Single replacements in a nanobody against a DUF7673 domain-containing protein

The target was a DUF7673 domain-containing protein from an unclassified Phenylobacterium.

Target sequence: MDEETKIALARLVALASEDTSGSRVAANFLLAWWNAAELGGFDPTEMWLLDELAVRDLLQVASFIGRNNVYPDALIGREAILGLIARWRGRVTAD

Starting nanobody, numbered sequentially along the chain: DVQLQASGGGSVQAGGSLRLSCVASQNISDTVIMGWYRQVPGSQRERVALIYSDFEDYAGSVEGRFTISRDNAKNSIYLQMNNLKPEDSAVYYCRALAGGEYWGQGTQVTVSS

Folding the sequences together gives this model.
Amino acid sequence: MDEETKIALARLVALASEDTSGSRVAANFLLAWWNAAELGGFDPTEMWLLDELAVRDLLQVASFIGRNNVYPDALIGREAILGLIARWRGRVTAD
Amino acid sequence: DVQLQASGGGSVQAGGSLRLSCVASQNISDTVIMGWYRQVPGSQRERVALIYSDFEDYAGSVEGRFTISRDNAKNSIYLQMNNLKPEDSAVYYCRALAGGEYWGQGTQVTVSS
């Protein structure tokens, strides 16, 4: 993963760790990437709630996803994903 | 539940340095999102820095001056704060986002001009 994409992913995760409407959109994107079937898909019109930098970061990461068959837990780790699930989908088991 | 204990605050002159420490009550995976936040009275808490896996994130106002780090052997994260400014004066909190949201008690940082 190149440095530009790593920085964009880090900012997107930081946004998802907060409690704003943009945070919800960032989390919806990240969780759909991990498991859309269980956690919900991503509605592209939700990007209208993001500021321009967050949109650029999301699109940078989406471009990476389109070119690399890797899930986010292989990049940011399982516990980061479980933390975002707990925050935005309620309590889930880590089994 | 995770208990977090923050320490290392104090008073310094502008341009000075401080190092904050946050120790967890138990082992926390290095992929748990952990970080530092700060708050002045009457304002919302703001993110300062996050660390998880091999990722770090910084608020723009502190980038280049602050460094977050982790010592897994001590179940601790740190915030090295260099070139401190009066605007950095706040209560600093550590946070872990693991299965739940956990906060330490604050540690006061006061930077005088």

Every structure and binding outcome described here was computed rather than measured.

1. The first variant carried Asp57→Leu, in the nanobody's CDR2 loop, where the aspartate had rested against the target's Ala14. It was predicted to bind much more loosely than the starting design. No reliable binding pose emerged, so there were no new contacts to read. One inference is that this spot, near the target's positively charged Arg11, suited an acidic side chain better than a greasy one.

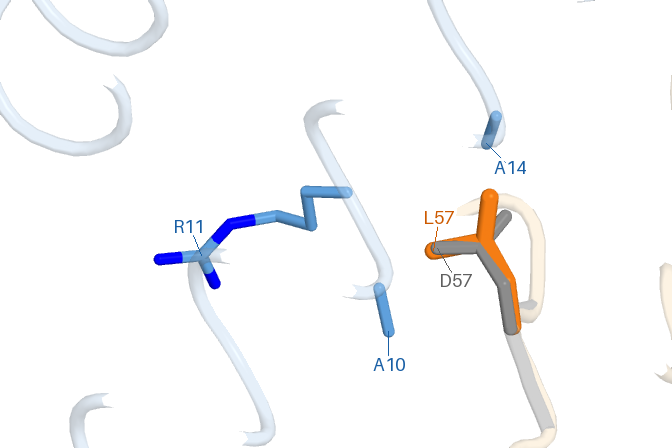
Asp57→Leu laid onto the earlier design's pose, with the old side chain in gray, the new one in orange and the target's Ala10, Arg11 and Ala14 in blue. In every panel, a dashed line is a polar contact in that particular model; only those that persist from model to model count as bonds in the text.

2. Glu56→Ala trimmed the neighboring CDR2 residue, which had only grazed the target's Ala10. The mutant was expected to bind far less avidly than the starting design, and it could not be placed on the target with any certainty. So faint a contact did not explain the loss; the glutamate may have mattered for the loop's shape or charge.

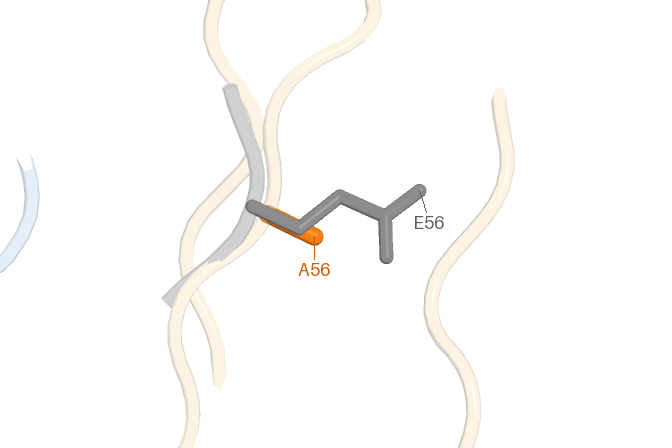
Glu56→Ala laid onto the earlier design's pose, with no target residue close enough to be drawn.

3. Thr31→Ser removed a methyl group in CDR1. The threonine had leaned on the target's Gly77, hydrogen-bonded to the backbone of Glu79 and made a backbone-to-backbone hydrogen bond with Ala80. The replacement was predicted to improve binding greatly, and this variant became the current lead. Serine kept all those contacts. Elsewhere, the nanobody's Ser53 gained a hydrogen bond to the backbone of target Ile76, while its Tyr37 stopped packing against target Glu18. Perhaps the smaller side chain let the loops settle better against the target's backbone.

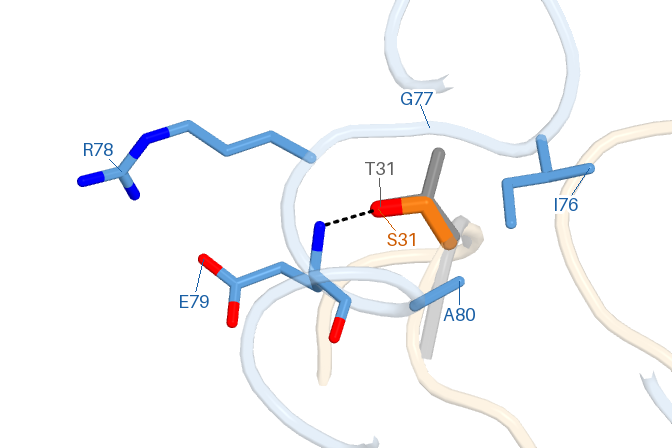
Thr31→Ser beside the target's Ile76, Gly77, Arg78, Glu79 and Ala80.

4. Ser53→Asn put a longer polar side chain in place of the CDR2 serine that bonded to the backbone of target Ile76. The modelled interface was plausibly less stable than the current lead's. Asparagine lay against Ile76 and bonded to the backbone of target Leu75 instead. Its extra reach seems to have traded a well-placed hydrogen bond for a less useful one.

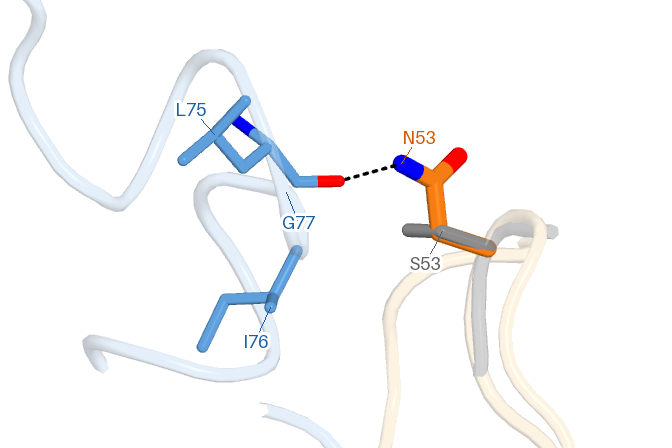
Ser53→Asn with the target's Leu75, Ile76 and Gly77.

5. Ile33→Val shortened a CDR1 side chain that sat on a hydrophobic patch formed by the target's Val13, Ala80 and Leu84. In silico, affinity declined sharply relative to the current lead. Valine reached only Ala80, which suggested that isoleucine's extra carbon was needed to span the patch.

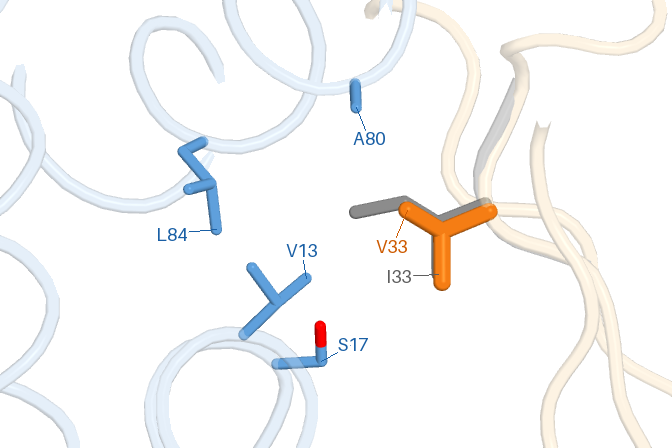
Ile33→Val with the target's Val13, Ser17, Ala80 and Leu84.

6. Ser29→Arg brought a positive charge to a CDR1 position that touched the target's Glu79. This variant was predicted to bind about as tightly as the current lead, and it was not carried forward. Arginine also rested against Glu79 but formed no salt bridge. Simply putting opposite charges near each other apparently added little here.

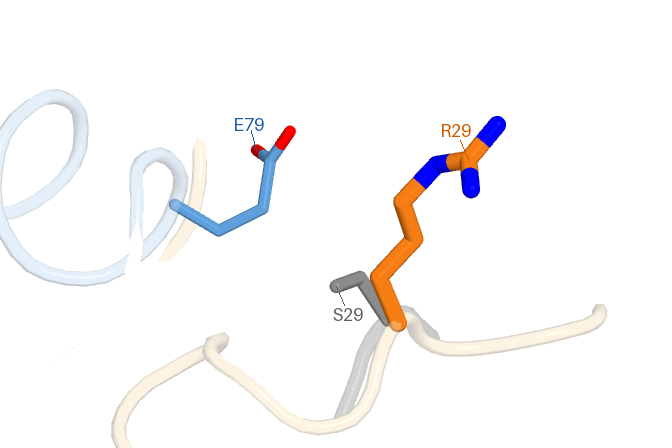
Ser29→Arg next to the target's Glu79.

7. Ser53→Gly removed the side chain of the CDR2 residue that hydrogen-bonded to the backbone of target Ile76. The mutant was expected to bind much less avidly than the current lead. Glycine kept no consistent contact with the target. Losing the bond probably hurt, and glycine's flexibility may also have loosened the loop.

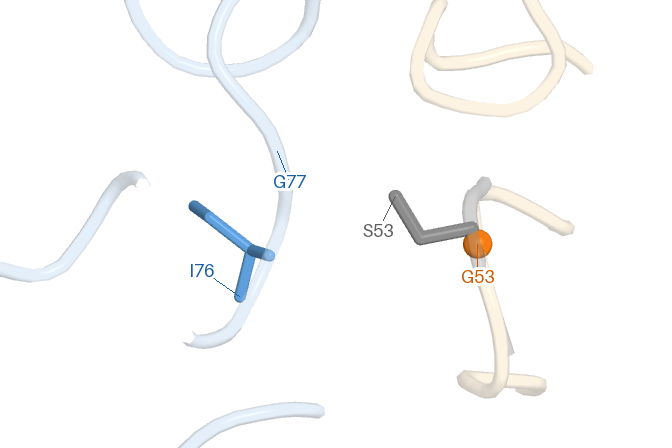
Ser53→Gly with the target's Ile76 and Gly77.

8. Ser53→Ile exchanged the same serine, bonded to the target's Ile76 backbone, for a branched hydrophobic residue. The replacement was predicted to weaken binding severely. The variant had no dependable pose, so the reason could only be inferred: an isoleucine side chain cannot hydrogen-bond, and its bulk may not have fitted so close to the target's main chain.

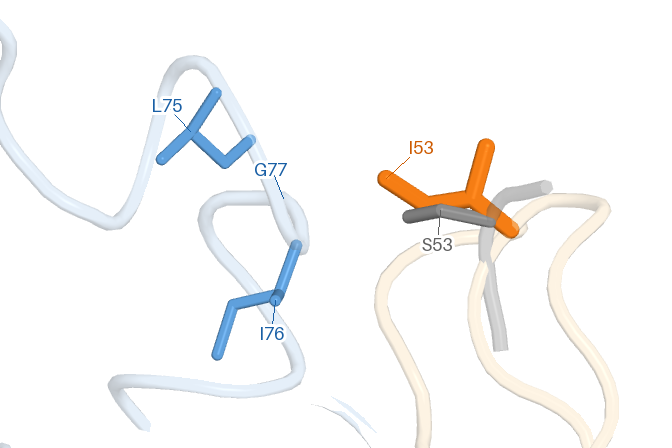
Ser53→Ile laid onto the earlier design's pose, with the target's Leu75, Ile76 and Gly77.

9. Tyr52→Leu replaced a CDR2 aromatic ring that lay against the target's Val13 and Ile76. The computed interface was plausibly far less stable than the current lead's, and no convincing arrangement of the two proteins emerged. Leucine is hydrophobic but shorter and branched, so the site likely depended on the reach and flat face of a ring.

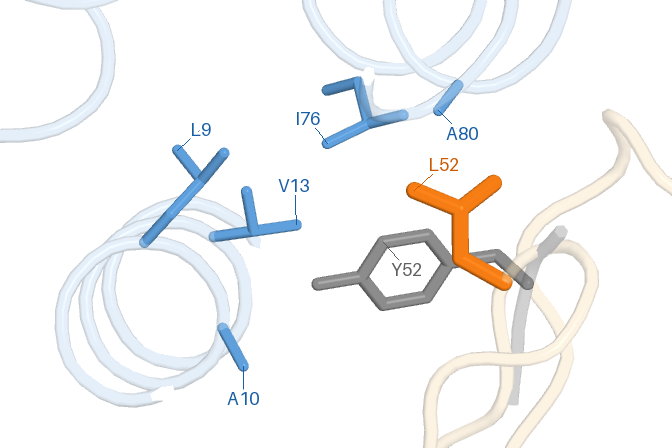
Tyr52→Leu laid onto the earlier design's pose, among the target's Leu9, Ala10, Val13, Ile76 and Ala80.

10. Val32→Phe enlarged a CDR1 residue that touched the target's Glu79. Computed affinity fell far below that of the current lead. Phenylalanine still met Glu79, and the nanobody gained contacts: its Ser31 packed against Glu79, while its Tyr52 and Ala98 hydrogen-bonded to the target backbone at Ala10 and Gly83, respectively. However, its Asp54 lost a backbone hydrogen bond with target Lys6. These changes did not readily explain so large a drop, though the ring may have strained CDR1.

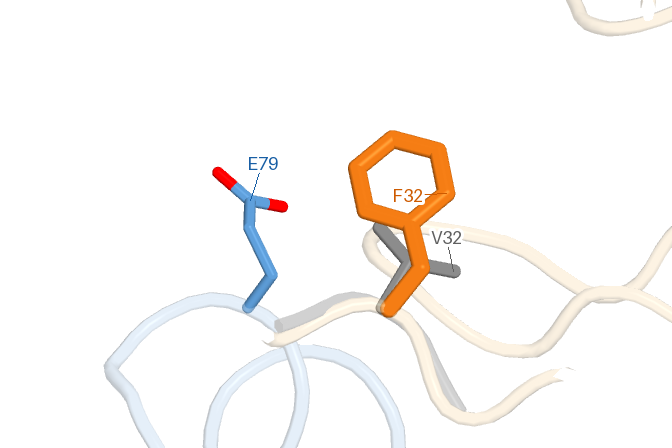
Val32→Phe next to the target's Glu79.

11. Asp57→Ser put a small, neutral residue where the CDR2 aspartate met the target's Ala14. The variant was predicted to bind more loosely than the current lead. Serine merely brushed the target's Ala10 and Ala14. Polarity alone was apparently not enough, and the missing length, the missing charge or both could have been responsible.

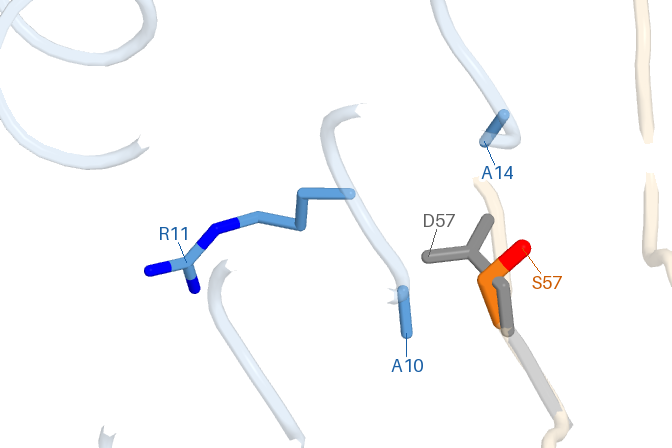
Asp57→Ser with the target's Ala10, Arg11 and Ala14.

12. Tyr52→Phe took the hydroxyl off the CDR2 ring that contacted the target's Val13 and Ile76. The mutant was expected to bind more avidly, and it became the current lead, carrying both Ser31 and Phe52. Phenylalanine kept the old contacts and added target Ala10. The nanobody's framework residues Tyr37 and Arg47 now packed against target Glu18, and its Asp57 against target Arg11. A purely nonpolar ring probably sat more comfortably on this hydrophobic surface, letting nearby residues close in.

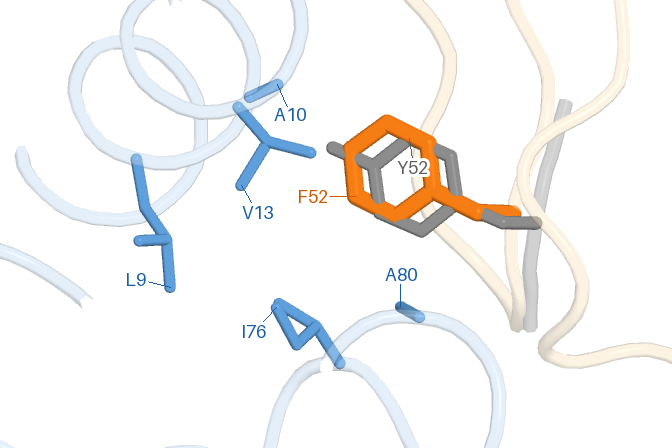
Tyr52→Phe among the target's Leu9, Ala10, Val13, Ile76 and Ala80.

13. Asp57→Glu lengthened the acidic CDR2 side chain, which by now touched the target's Ala10, Arg11 and Ala14. The replacement was predicted to leave binding essentially as it was, and aspartate was retained. Glutamate met the same residues. Together with the leucine and serine variants, this suggested that negative charge near Arg11 mattered more than exact length.

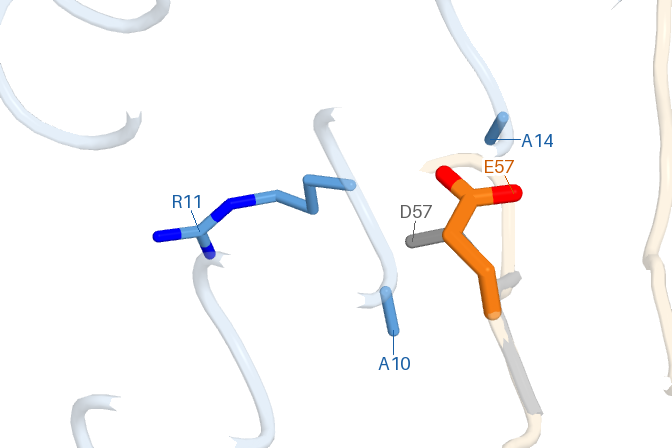
Asp57→Glu with the target's Ala10, Arg11 and Ala14.

14. Ile33→Phe placed an aromatic ring where the CDR1 isoleucine spanned the target's Val13, Ala80 and Leu84. The modelled interface was plausibly much less stable than the current lead's. No trustworthy pose was found. The rigid ring was probably too large, or too differently shaped, for the space that isoleucine filled.

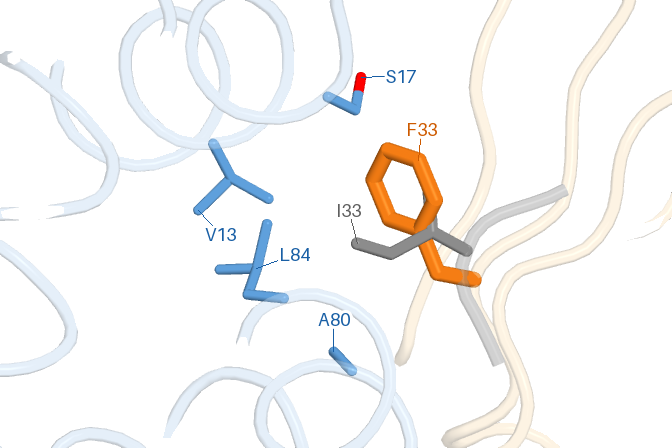
Ile33→Phe laid onto the earlier design's pose, with the target's Val13, Ser17, Ala80 and Leu84.

15. Val32→Pro constrained the CDR1 backbone at the residue resting on the target's Glu79. In silico, affinity declined relative to the current lead. Proline still touched Glu79, but its neighbors rearranged. The nanobody's Ser29 lost contact with Glu79, and its Ser31 lost both the packing on target Gly77 and the bond to the Glu79 backbone. Its Asp30 came up against Glu79, bringing like charges together. This disruption likely outweighed a new hydrogen bond from the nanobody's Ser53 to the backbone of target Leu75.

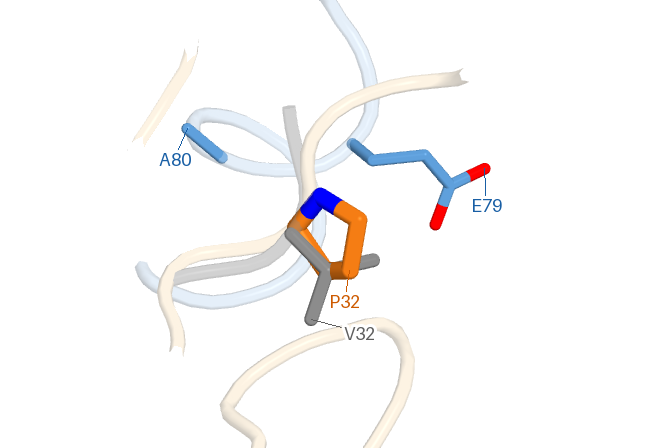
Val32→Pro beside the target's Glu79 and Ala80.

16. Ile33→Val came up again, now in the design containing Phe52, where the isoleucine still contacted the target's Val13, Ala80 and Leu84. The variant was predicted to bind more loosely than the current lead. Once more valine touched only Ala80. The penalty was milder than before, but incomplete coverage of the patch remained the likely cause.

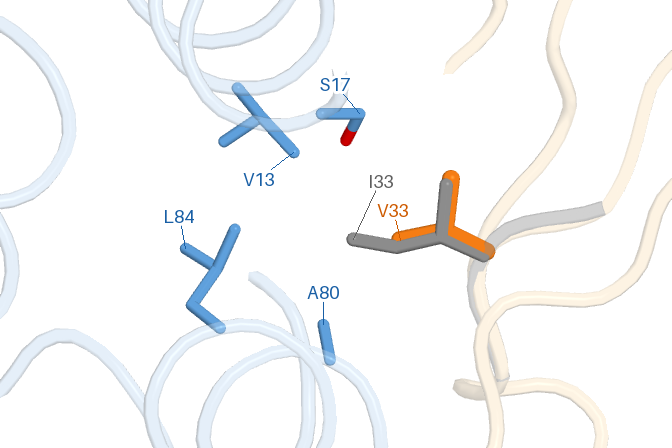
Ile33→Val with the target's Val13, Ser17, Ala80 and Leu84.

17. Phe55→Pro replaced a CDR2 ring nestled among the target's Met1, Lys6, Leu9, Ala10, Leu75 and Ile76. The mutant was expected to bind far less avidly than the current lead. The nanobody adopted a different pose, with proline against the target's Glu3, Lys6 and Ile7. The ring had probably anchored the original orientation, and proline may also have bent the loop.

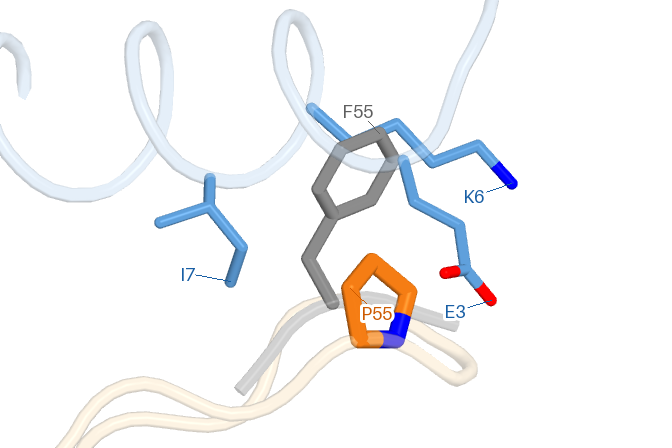
Phe55→Pro with the old binder laid onto the new pose, showing the target's Glu3, Lys6 and Ile7.

The best design overall was variant 12, Thr31→Ser + Tyr52→Phe. It was predicted to bind far better than the starting nanobody, and its interface was modelled with confidence.

Final sequence: DVQLQASGGGSVQAGGSLRLSCVASQNISDSVIMGWYRQVPGSQRERVALIFSDFEDYAGSVEGRFTISRDNAKNSIYLQMNNLKPEDSAVYYCRALAGGEYWGQGTQVTVSS

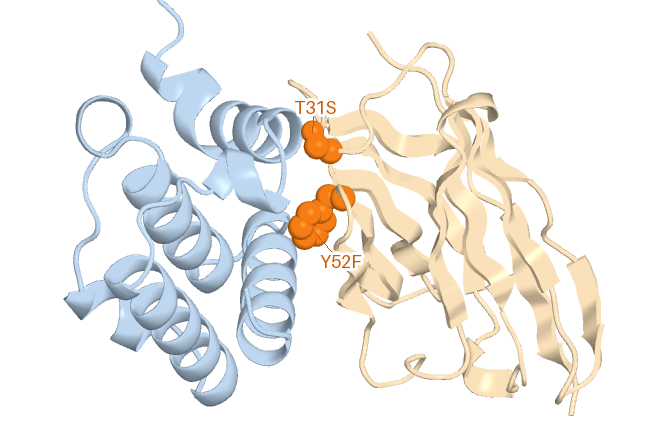
The whole final complex, with the target in pale blue, the nanobody in pale orange and the side chains from Thr31→Ser + Tyr52→Phe as orange spheres.

Against this target, the predictions favored closely fitted hydrophobic side chains at the heart of the interface. The nanobody's Phe55 lay between the target's N-terminal residues and its Leu75 and Ile76. Phe52 covered target Ala10, Val13 and Ile76, while Ile33 bridged target Val13, Ala80 and Leu84. Shape appeared to count as much as greasiness: position 52 did best with a ring lacking a hydroxyl, and position 33 did worse with both smaller valine and larger phenylalanine.

Where the nanobody met the target's backbone from Ile76 to Ala80, the predictions favored small hydrogen-bonding residues, with serine at positions 31 and 53. They also favored valine at 32, glutamate at 56 and either acidic residue at 57, while position 29 accepted serine or arginine. Salt bridges from the nanobody's Arg47, Asp54 and Glu101 to the target's Glu18, Lys6 and Arg87, respectively, were part of the modelled interface, although no variant replaced those residues.

The predictions argued against removing the aromatic rings at 52 or 55, enlarging or deleting the side chain at 53, neutralizing 56 or 57, and putting phenylalanine or proline at 32.